# Design review of a minibinder against an ASCH domain-containing protein

The target was an ASCH domain-containing protein from unclassified Chloroflexota.

Target sequence: MAEAIVSPDGKLQITRHSIVYPTMGPKSVQGALKNLSTAPVSAEIVVEFYDEPGTPLGQSTGVFKDIAPGEIRLFDLWAERLPNMYEVESHKIISLRTIA

Starting binder sequence: SAAVKYVEVQAEDGHRYEITLELEDDELTVTVKNLDTGRSASVTVEVEDPDAYASGYVSPFVVLDDDGNAHALVTLRSDDGKKAVQAHVTLKN

Every structure and every judgment of binding here came from computation, not experiment.

1. The first design put phenylalanine in place of the binder's Arg77 and lysine in place of its Asp79. Arg77, on strand 6, had rested against target Trp78 and formed a salt bridge with target Glu80; Asp79, in a loop, had no lasting contact. The design came out ahead in the prediction and became the template for further substitutions. Phe77 lay against target Pro26 and Trp78, Lys79 stayed free, and binder Ser59 lost its backbone hydrogen bond to target Gln30. Covering those nonpolar rings probably outweighed the salt bridge, although neither substitution was isolated.

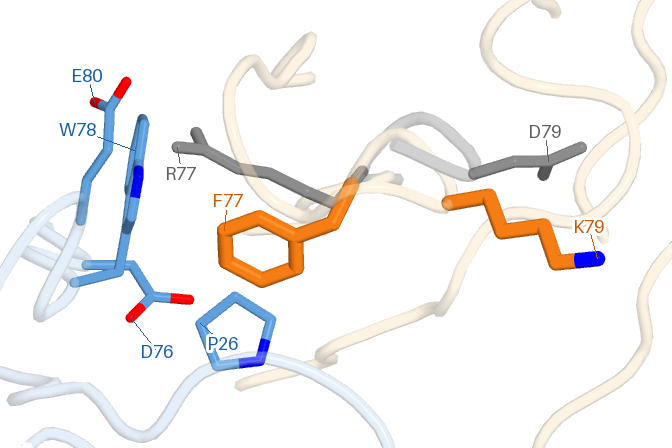
Phenylalanine in place of Arg77 and lysine in place of Asp79, with old side chains gray, new ones orange, and target Pro26, Asp76, Trp78 and Glu80 blue. These views use one predicted model apiece and draw its polar contacts as dashes; the description keeps to bonds found in a majority of the models.

2. On strand 5, serine went in place of Tyr57, which had touched target Met24 and Gly25, and methionine in place of Phe61, which had covered target Gln30, Gly31 and Leu74. This form was predicted to grip less tightly than the template. Ser57 touched only target Met24, hydrogen-bonding to its backbone, while Met61 kept its predecessor's partners. New hydrogen bonds from binder Pro60 and Gln86 apparently did not repay the loss of aromatic surface.

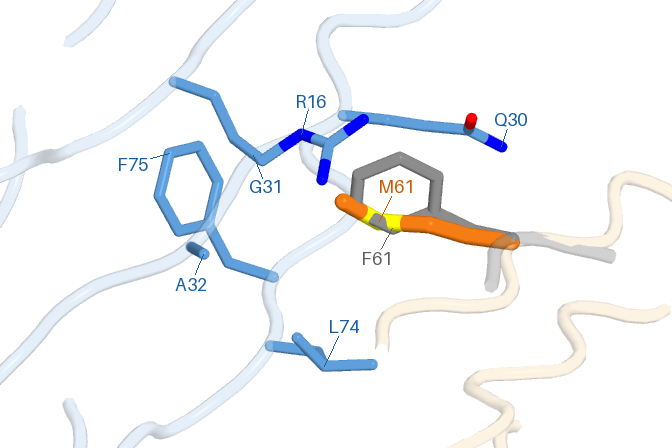
Methionine in place of Phe61, with target Gln30, Gly31, Leu74 and Phe75.

3. Phenylalanine went in place of Tyr57, beside target Met24 and Gly25, and valine in place of Pro60, a strand 5 residue that had grazed target Gln30. Predicted binding fell sharply, and no reliable bound arrangement emerged. Either the tyrosine hydroxyl or proline's restraint on the backbone may have mattered.

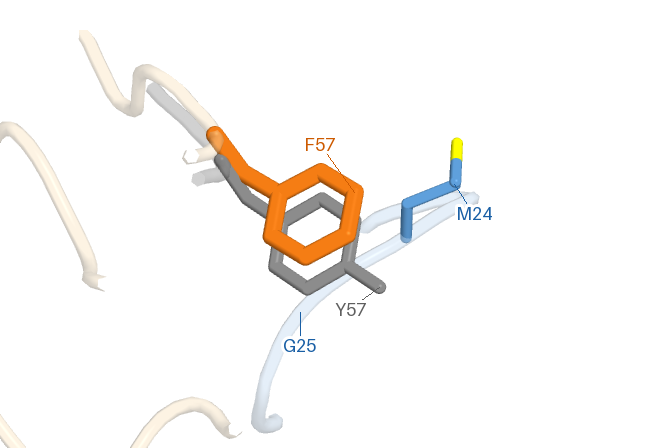
Phenylalanine in place of Tyr57, with target Met24 and Gly25.

4. Tyrosine went in place of both Glu12, a loop residue salt-bridged to target Arg16, and Ser59, which had hydrogen-bonded to target Gln30 from strand 5. The pair left computed binding about unchanged and was not kept. Tyr12 found no steady partner, whereas Tyr59 met target Pro22, Pro26 and Ser28 and hydrogen-bonded to the Pro26 backbone. The new packing may have offset the lost charge pair.

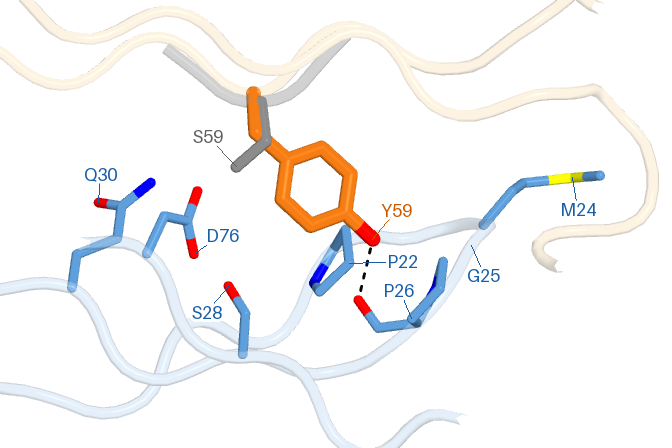
Tyrosine in place of Ser59, with target Pro22, Pro26, Ser28 and Gln30.

5. Aspartate went in place of Glu12, the partner of target Arg16, and glutamate in place of Asp65, which had brushed target Ile72 from strand 5. Under these substitutions, the modelled interface became weaker. Both new acids paired with target Arg16, Glu65 leaned on target Ile72, and binder Pro60 gained a backbone hydrogen bond to target Gln30. These added contacts did not explain the decline.

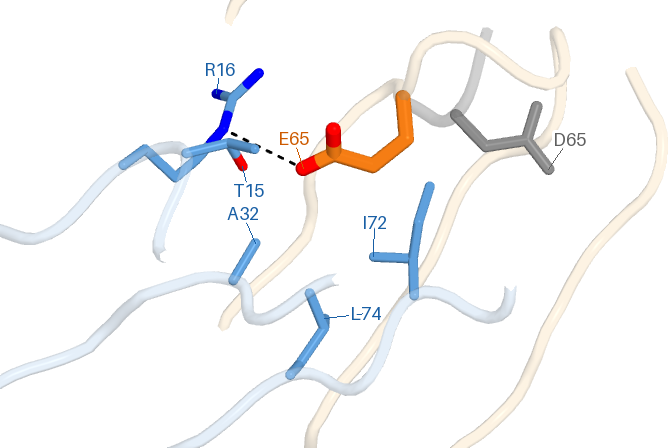
Glutamate in place of Asp65, with target Arg16 and Ile72.

6. Methionine in place of Phe61, over target Gln30, Gly31 and Leu74, was next tried alone. It finished behind the template in the prediction. Met61 reached the same residues and binder Pro60 gained a backbone hydrogen bond, but binder Asp66 lost its salt bridge to target Lys34, and binder His71 left target Leu74. The rigid ring may have helped seat its neighbours in this template.

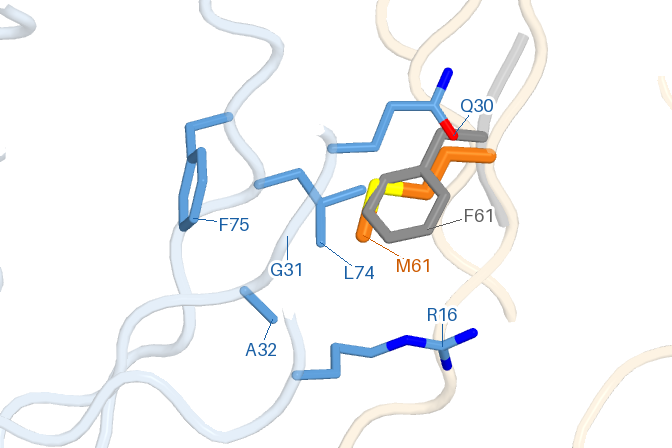
Methionine in place of Phe61, with target Gln30, Gly31, Ala32 and Leu74.

7. Leucine went in place of Ala3 on strand 1, and proline in place of Val58 on strand 5. Neither old residue had consistently reached the target. This form was predicted to hold the target more tightly and became the template. The new residues also lacked steady contacts, leaving the gain unexplained. Proline might have stiffened the backbone between binder Tyr57 and Ser59, but its effect could not be separated from the leucine's.

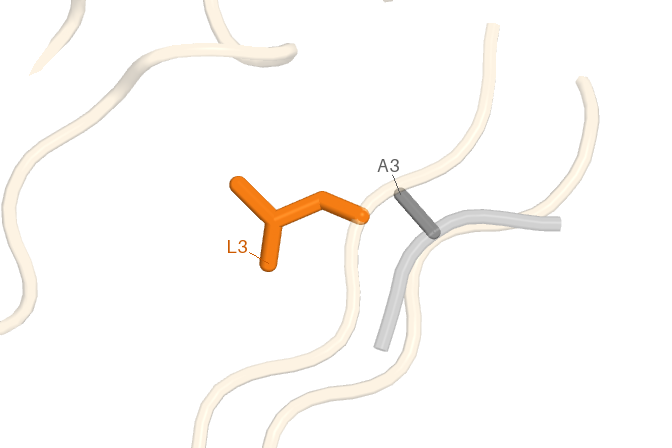
Leucine in place of Ala3, with no target residue near enough to draw.

8. Methionine went in place of Phe61 on the new template, where the ring had touched target Gln30, Gly31, Leu74 and Phe75. Predicted binding stayed roughly flat, and phenylalanine was retained. Met61 kept all but Phe75. Binder Tyr57 shifted from target Gly25 to Thr23, while binder Thr75 and Phe77 picked up target Trp78 and Gly25, respectively. These adjustments may have compensated, suggesting that methionine's cost depended on the surrounding sequence.

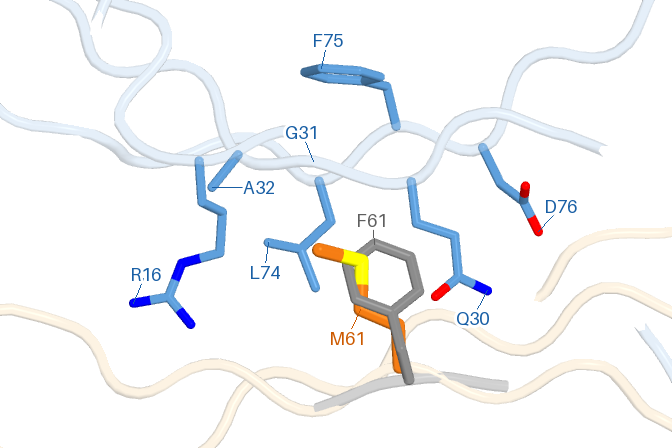
Methionine in place of Phe61, with target Gln30, Gly31, Leu74 and Phe75.

9. Tyrosine went in place of Phe77, which had lain against target Pro26 and Trp78, and serine in place of Ala84, which had met the same tryptophan from strand 7. Together they greatly weakened predicted binding. Those contacts survived, and Tyr77 added a hydrogen bond to target Asp76. Each substitution brought a hydroxyl to a largely nonpolar patch, where shedding water may have cost more than the bond returned.

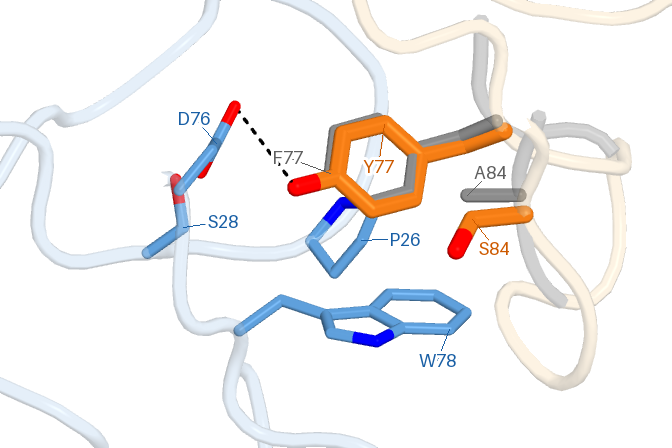
Tyrosine in place of Phe77 and serine in place of Ala84, with target Pro26, Asp76 and Trp78.

10. Serine in place of Tyr57, the neighbour of target Met24 and Gly25, was tried by itself. The modelled interface became neither clearly stronger nor weaker, and the template stood. Ser57 held only Met24, while binder Ser59 gained a backbone hydrogen bond to target Gln30. The large ring therefore seemed dispensable, at least in this template.

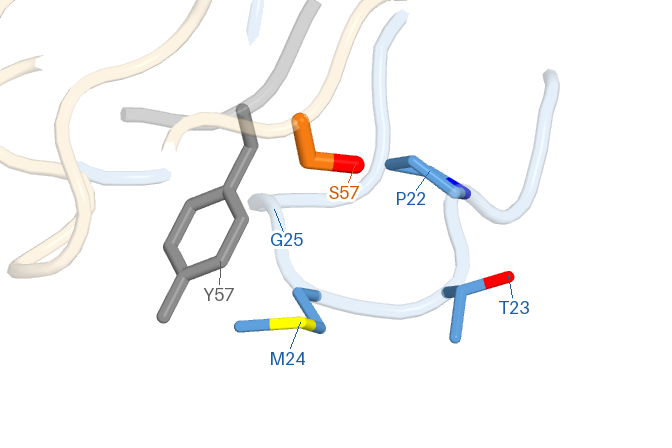
Serine in place of Tyr57, with target Pro22, Thr23, Met24 and Gly25.

11. Asparagine went in place of Thr75, which had hydrogen-bonded to target Asp76 from strand 6. The computation placed this design far behind the template. Yet Asn75 pressed against Asp76 and bonded to both its side chain and backbone, and binder Ser59 gained a backbone bond to target Gln30. The contacts did not account for the loss; threonine's branched shape, well suited to strands, may have mattered more.

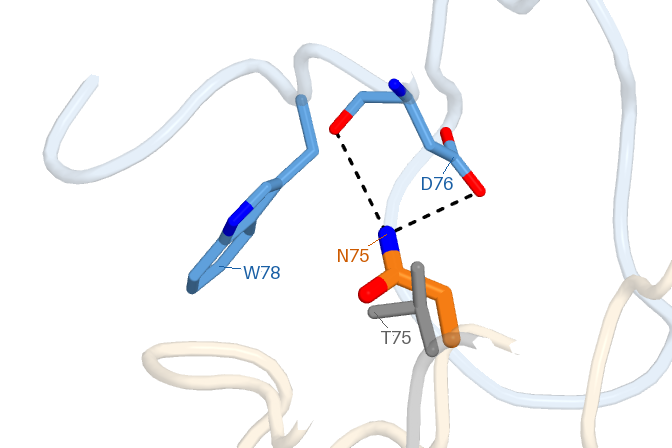
Asparagine in place of Thr75, with target Asp76 and Trp78.

12. Arginine went in place of both Leu73 and Phe77 on strand 6. The leucine had spanned target Leu74, Phe75 and Asp76, and the phenylalanine target Pro26 and Trp78. Expected binding dropped steeply, and the binder could not be placed with confidence. Since the starting design had accommodated Arg77, a buried charge at position 73 was the likelier cause, though it was not tested alone.

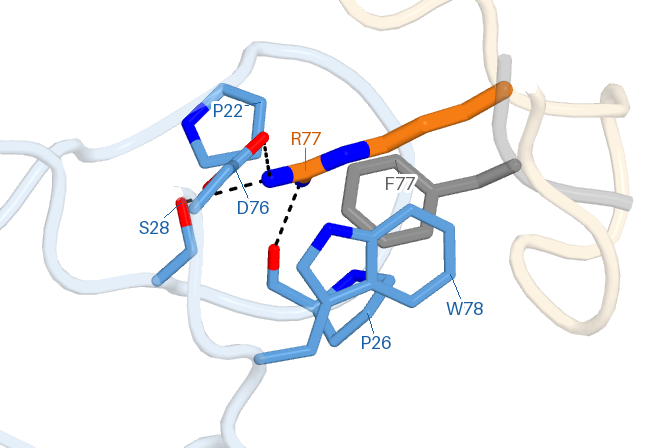
Arginine in place of Phe77, with target Pro26, Asp76 and Trp78.

13. Glutamate went in place of Ala84, whose methyl group had sat against target Trp78. This form was predicted to grip far less tightly and gave no trustworthy complex. A longer, charged side chain probably fitted poorly beside the tryptophan, consistent with design 9, which had also made this position polar.

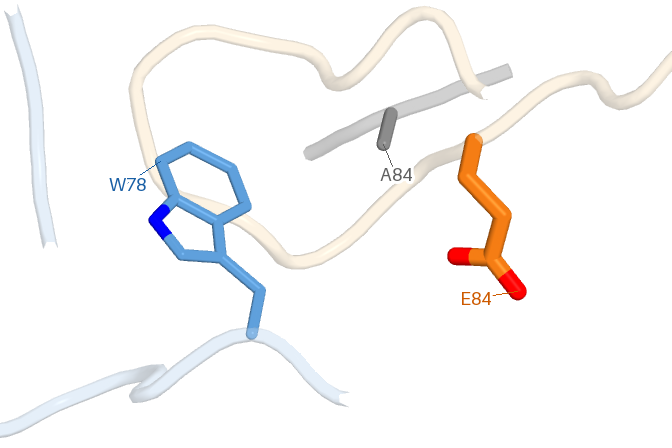
Glutamate in place of Ala84, with target Trp78.

14. Alanine went in place of Ser59, a hydrogen-bond partner of target Gln30, and tyrosine in place of Phe77, against target Pro26 and Trp78. Computed binding went down a long way. Ala59 bonded to Gln30 through the backbone and Tyr77 kept the ring contacts, but binder Tyr57 lost target Gly25. Tyr77 was shared with design 9, casting suspicion on its hydroxyl, although both designs carried a second substitution.

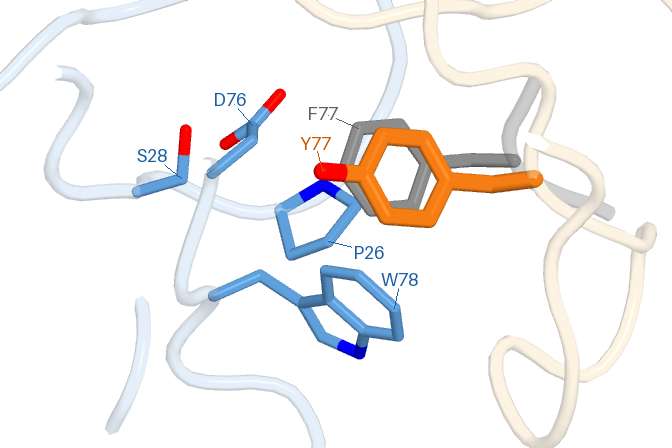
Tyrosine in place of Phe77, with target Pro26, Ser28, Asp76 and Trp78.

15. Serine went in place of His88, a strand 7 residue with no persistent target contact. The substitution strengthened predicted binding, and this design became the template. Ser88 also stayed clear of the target, but binder Thr75 now reached target Trp78. The effect was presumably indirect, perhaps because a smaller side chain let the sheet settle closer.

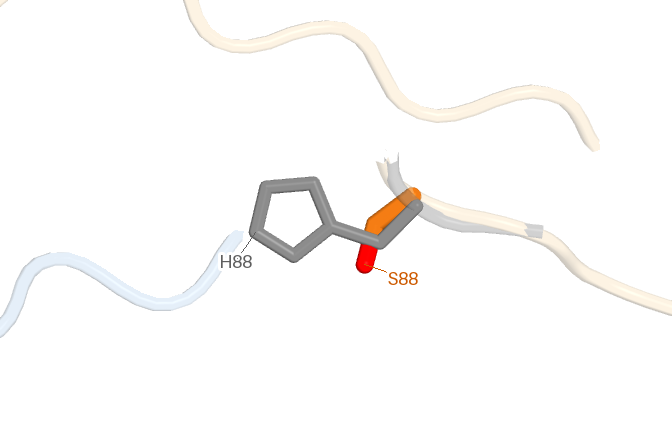
Serine in place of His88, with no target residue near enough to draw.

16. Leucine went in place of His71, which had rested on target Leu74 from strand 6. Under this substitution, the predicted interface became far weaker, with no dependable binding geometry. Although leucine might seem a natural partner for another leucine, histidine's flat shape or polarity apparently supplied something that a greasier side chain could not.

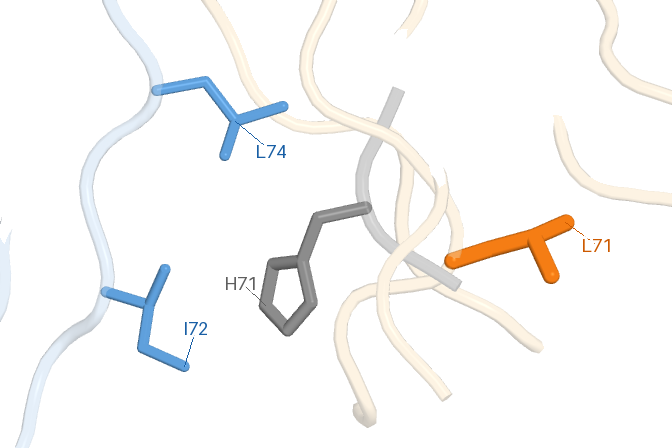
Leucine in place of His71, laid onto the earlier design's pose, with target Ile72 and Leu74.

17. Leucine went in place of Phe77, which had bridged target Pro26 and Trp78. The design trailed the template in the prediction. Leu77 kept Trp78 but lost Pro26, while binder Ser59 gained a backbone bond to target Gln30 and binder Val63 met target Ala32. This lone substitution suggested that the position needed the ring's reach as well as its nonpolar character.

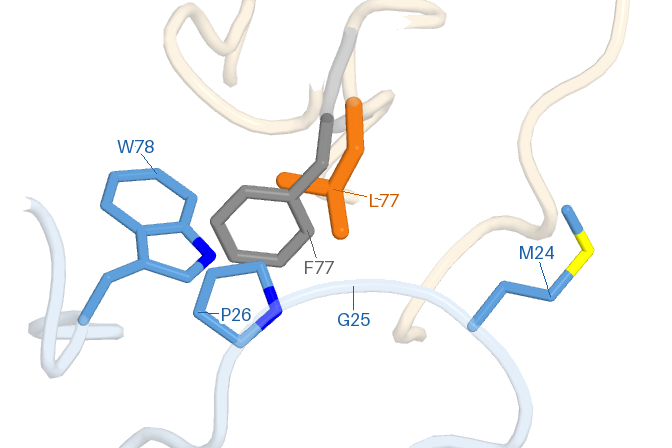
Leucine in place of Phe77, with target Pro26 and Trp78.

18. Leucine in place of His71 was combined with tyrosine in place of Ala72, its strand 6 neighbour. The histidine had leaned on target Leu74, which the alanine had only skimmed. This form was expected to hold the target much more loosely, and its placement was uncertain. Leu71 had sufficed for such a loss in design 16, and the tyrosine evidently offered no rescue.

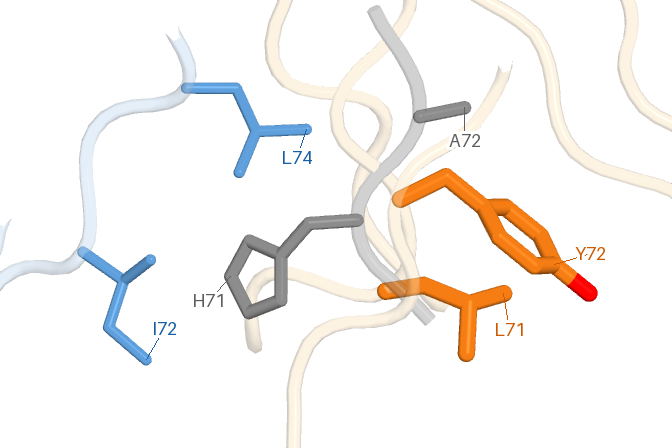
Leucine in place of His71 and tyrosine in place of Ala72, laid onto the earlier design's pose, with target Ile72 and Leu74.

19. Methionine went in place of Phe61 and leucine in place of His71. Both old residues had touched target Leu74, and Phe61 also target Gln30 and Gly31. Predicted binding fell far below the template's, leaving no credible complex to inspect. Losing the histidine was again the probable cause, and methionine's share could not be determined.

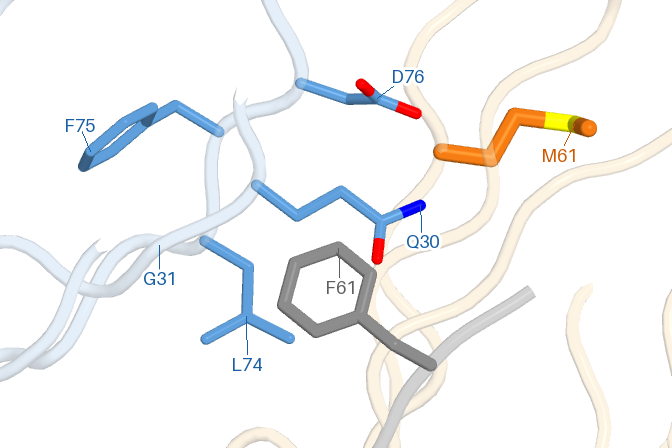
Methionine in place of Phe61, laid onto the earlier design's pose, with target Gln30, Gly31 and Leu74.

Design 15 was the best overall, with a confidently modelled interface and far better predicted binding than the start. It carried Phe77 and Lys79 from design 1, Leu3 and Pro58 from design 7, and its own Ser88. Of these, only Phe77 steadily touched the target.

Final binder sequence: SALVKYVEVQAEDGHRYEITLELEDDELTVTVKNLDTGRSASVTVEVEDPDAYASGYPSPFVVLDDDGNAHALVTLFSKDGKKAVQASVTLKN

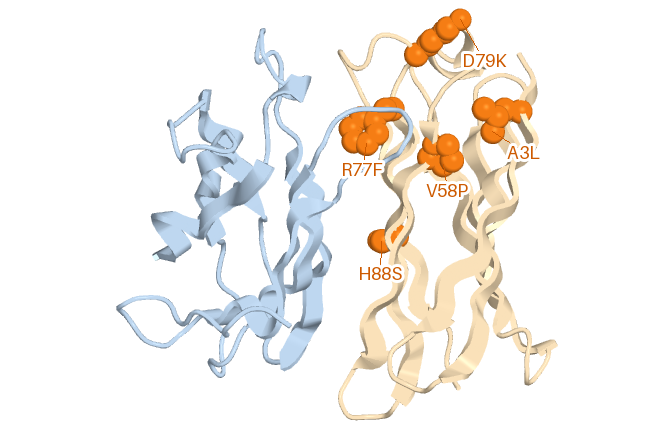
The final complex, with the target pale blue, the binder pale orange and the side chains that differ from the start as orange spheres.

The predictions favored a binder whose strands 5 to 7 covered two largely nonpolar patches. Around target Leu74 lay binder Phe61, Val63, His71 and Leu73. Histidine was strongly preferred to leucine at 71, a nonpolar residue seemed necessary at 73, and methionine at best matched phenylalanine at 61. Around target Trp78, they favored phenylalanine at binder position 77, long enough to reach target Pro26, a small alanine at 84, and threonine at 75, hydrogen-bonded to target Asp76.

Polar contacts completed the modelled interface: binder Glu12 and Asp66 paired with target Arg16 and Lys34, while binder Ser59 and Gln86 bonded to target Gln30 and the Asp76 backbone. None was tested in isolation. Binder Tyr57, against target Met24 and Gly25, could give way to serine alone.

The predictions disfavored Leu71, Asn75, Leu77 and Glu84 in the binder and, on the less certain evidence of paired substitutions, Val60, Arg73 and hydroxyls at 77 or 84. Extra hydrogen bonds and salt bridges were a poor guide to improvement. Predicted binding fared best when the packing on both patches was preserved and when positions without direct contact, such as 88, were also varied.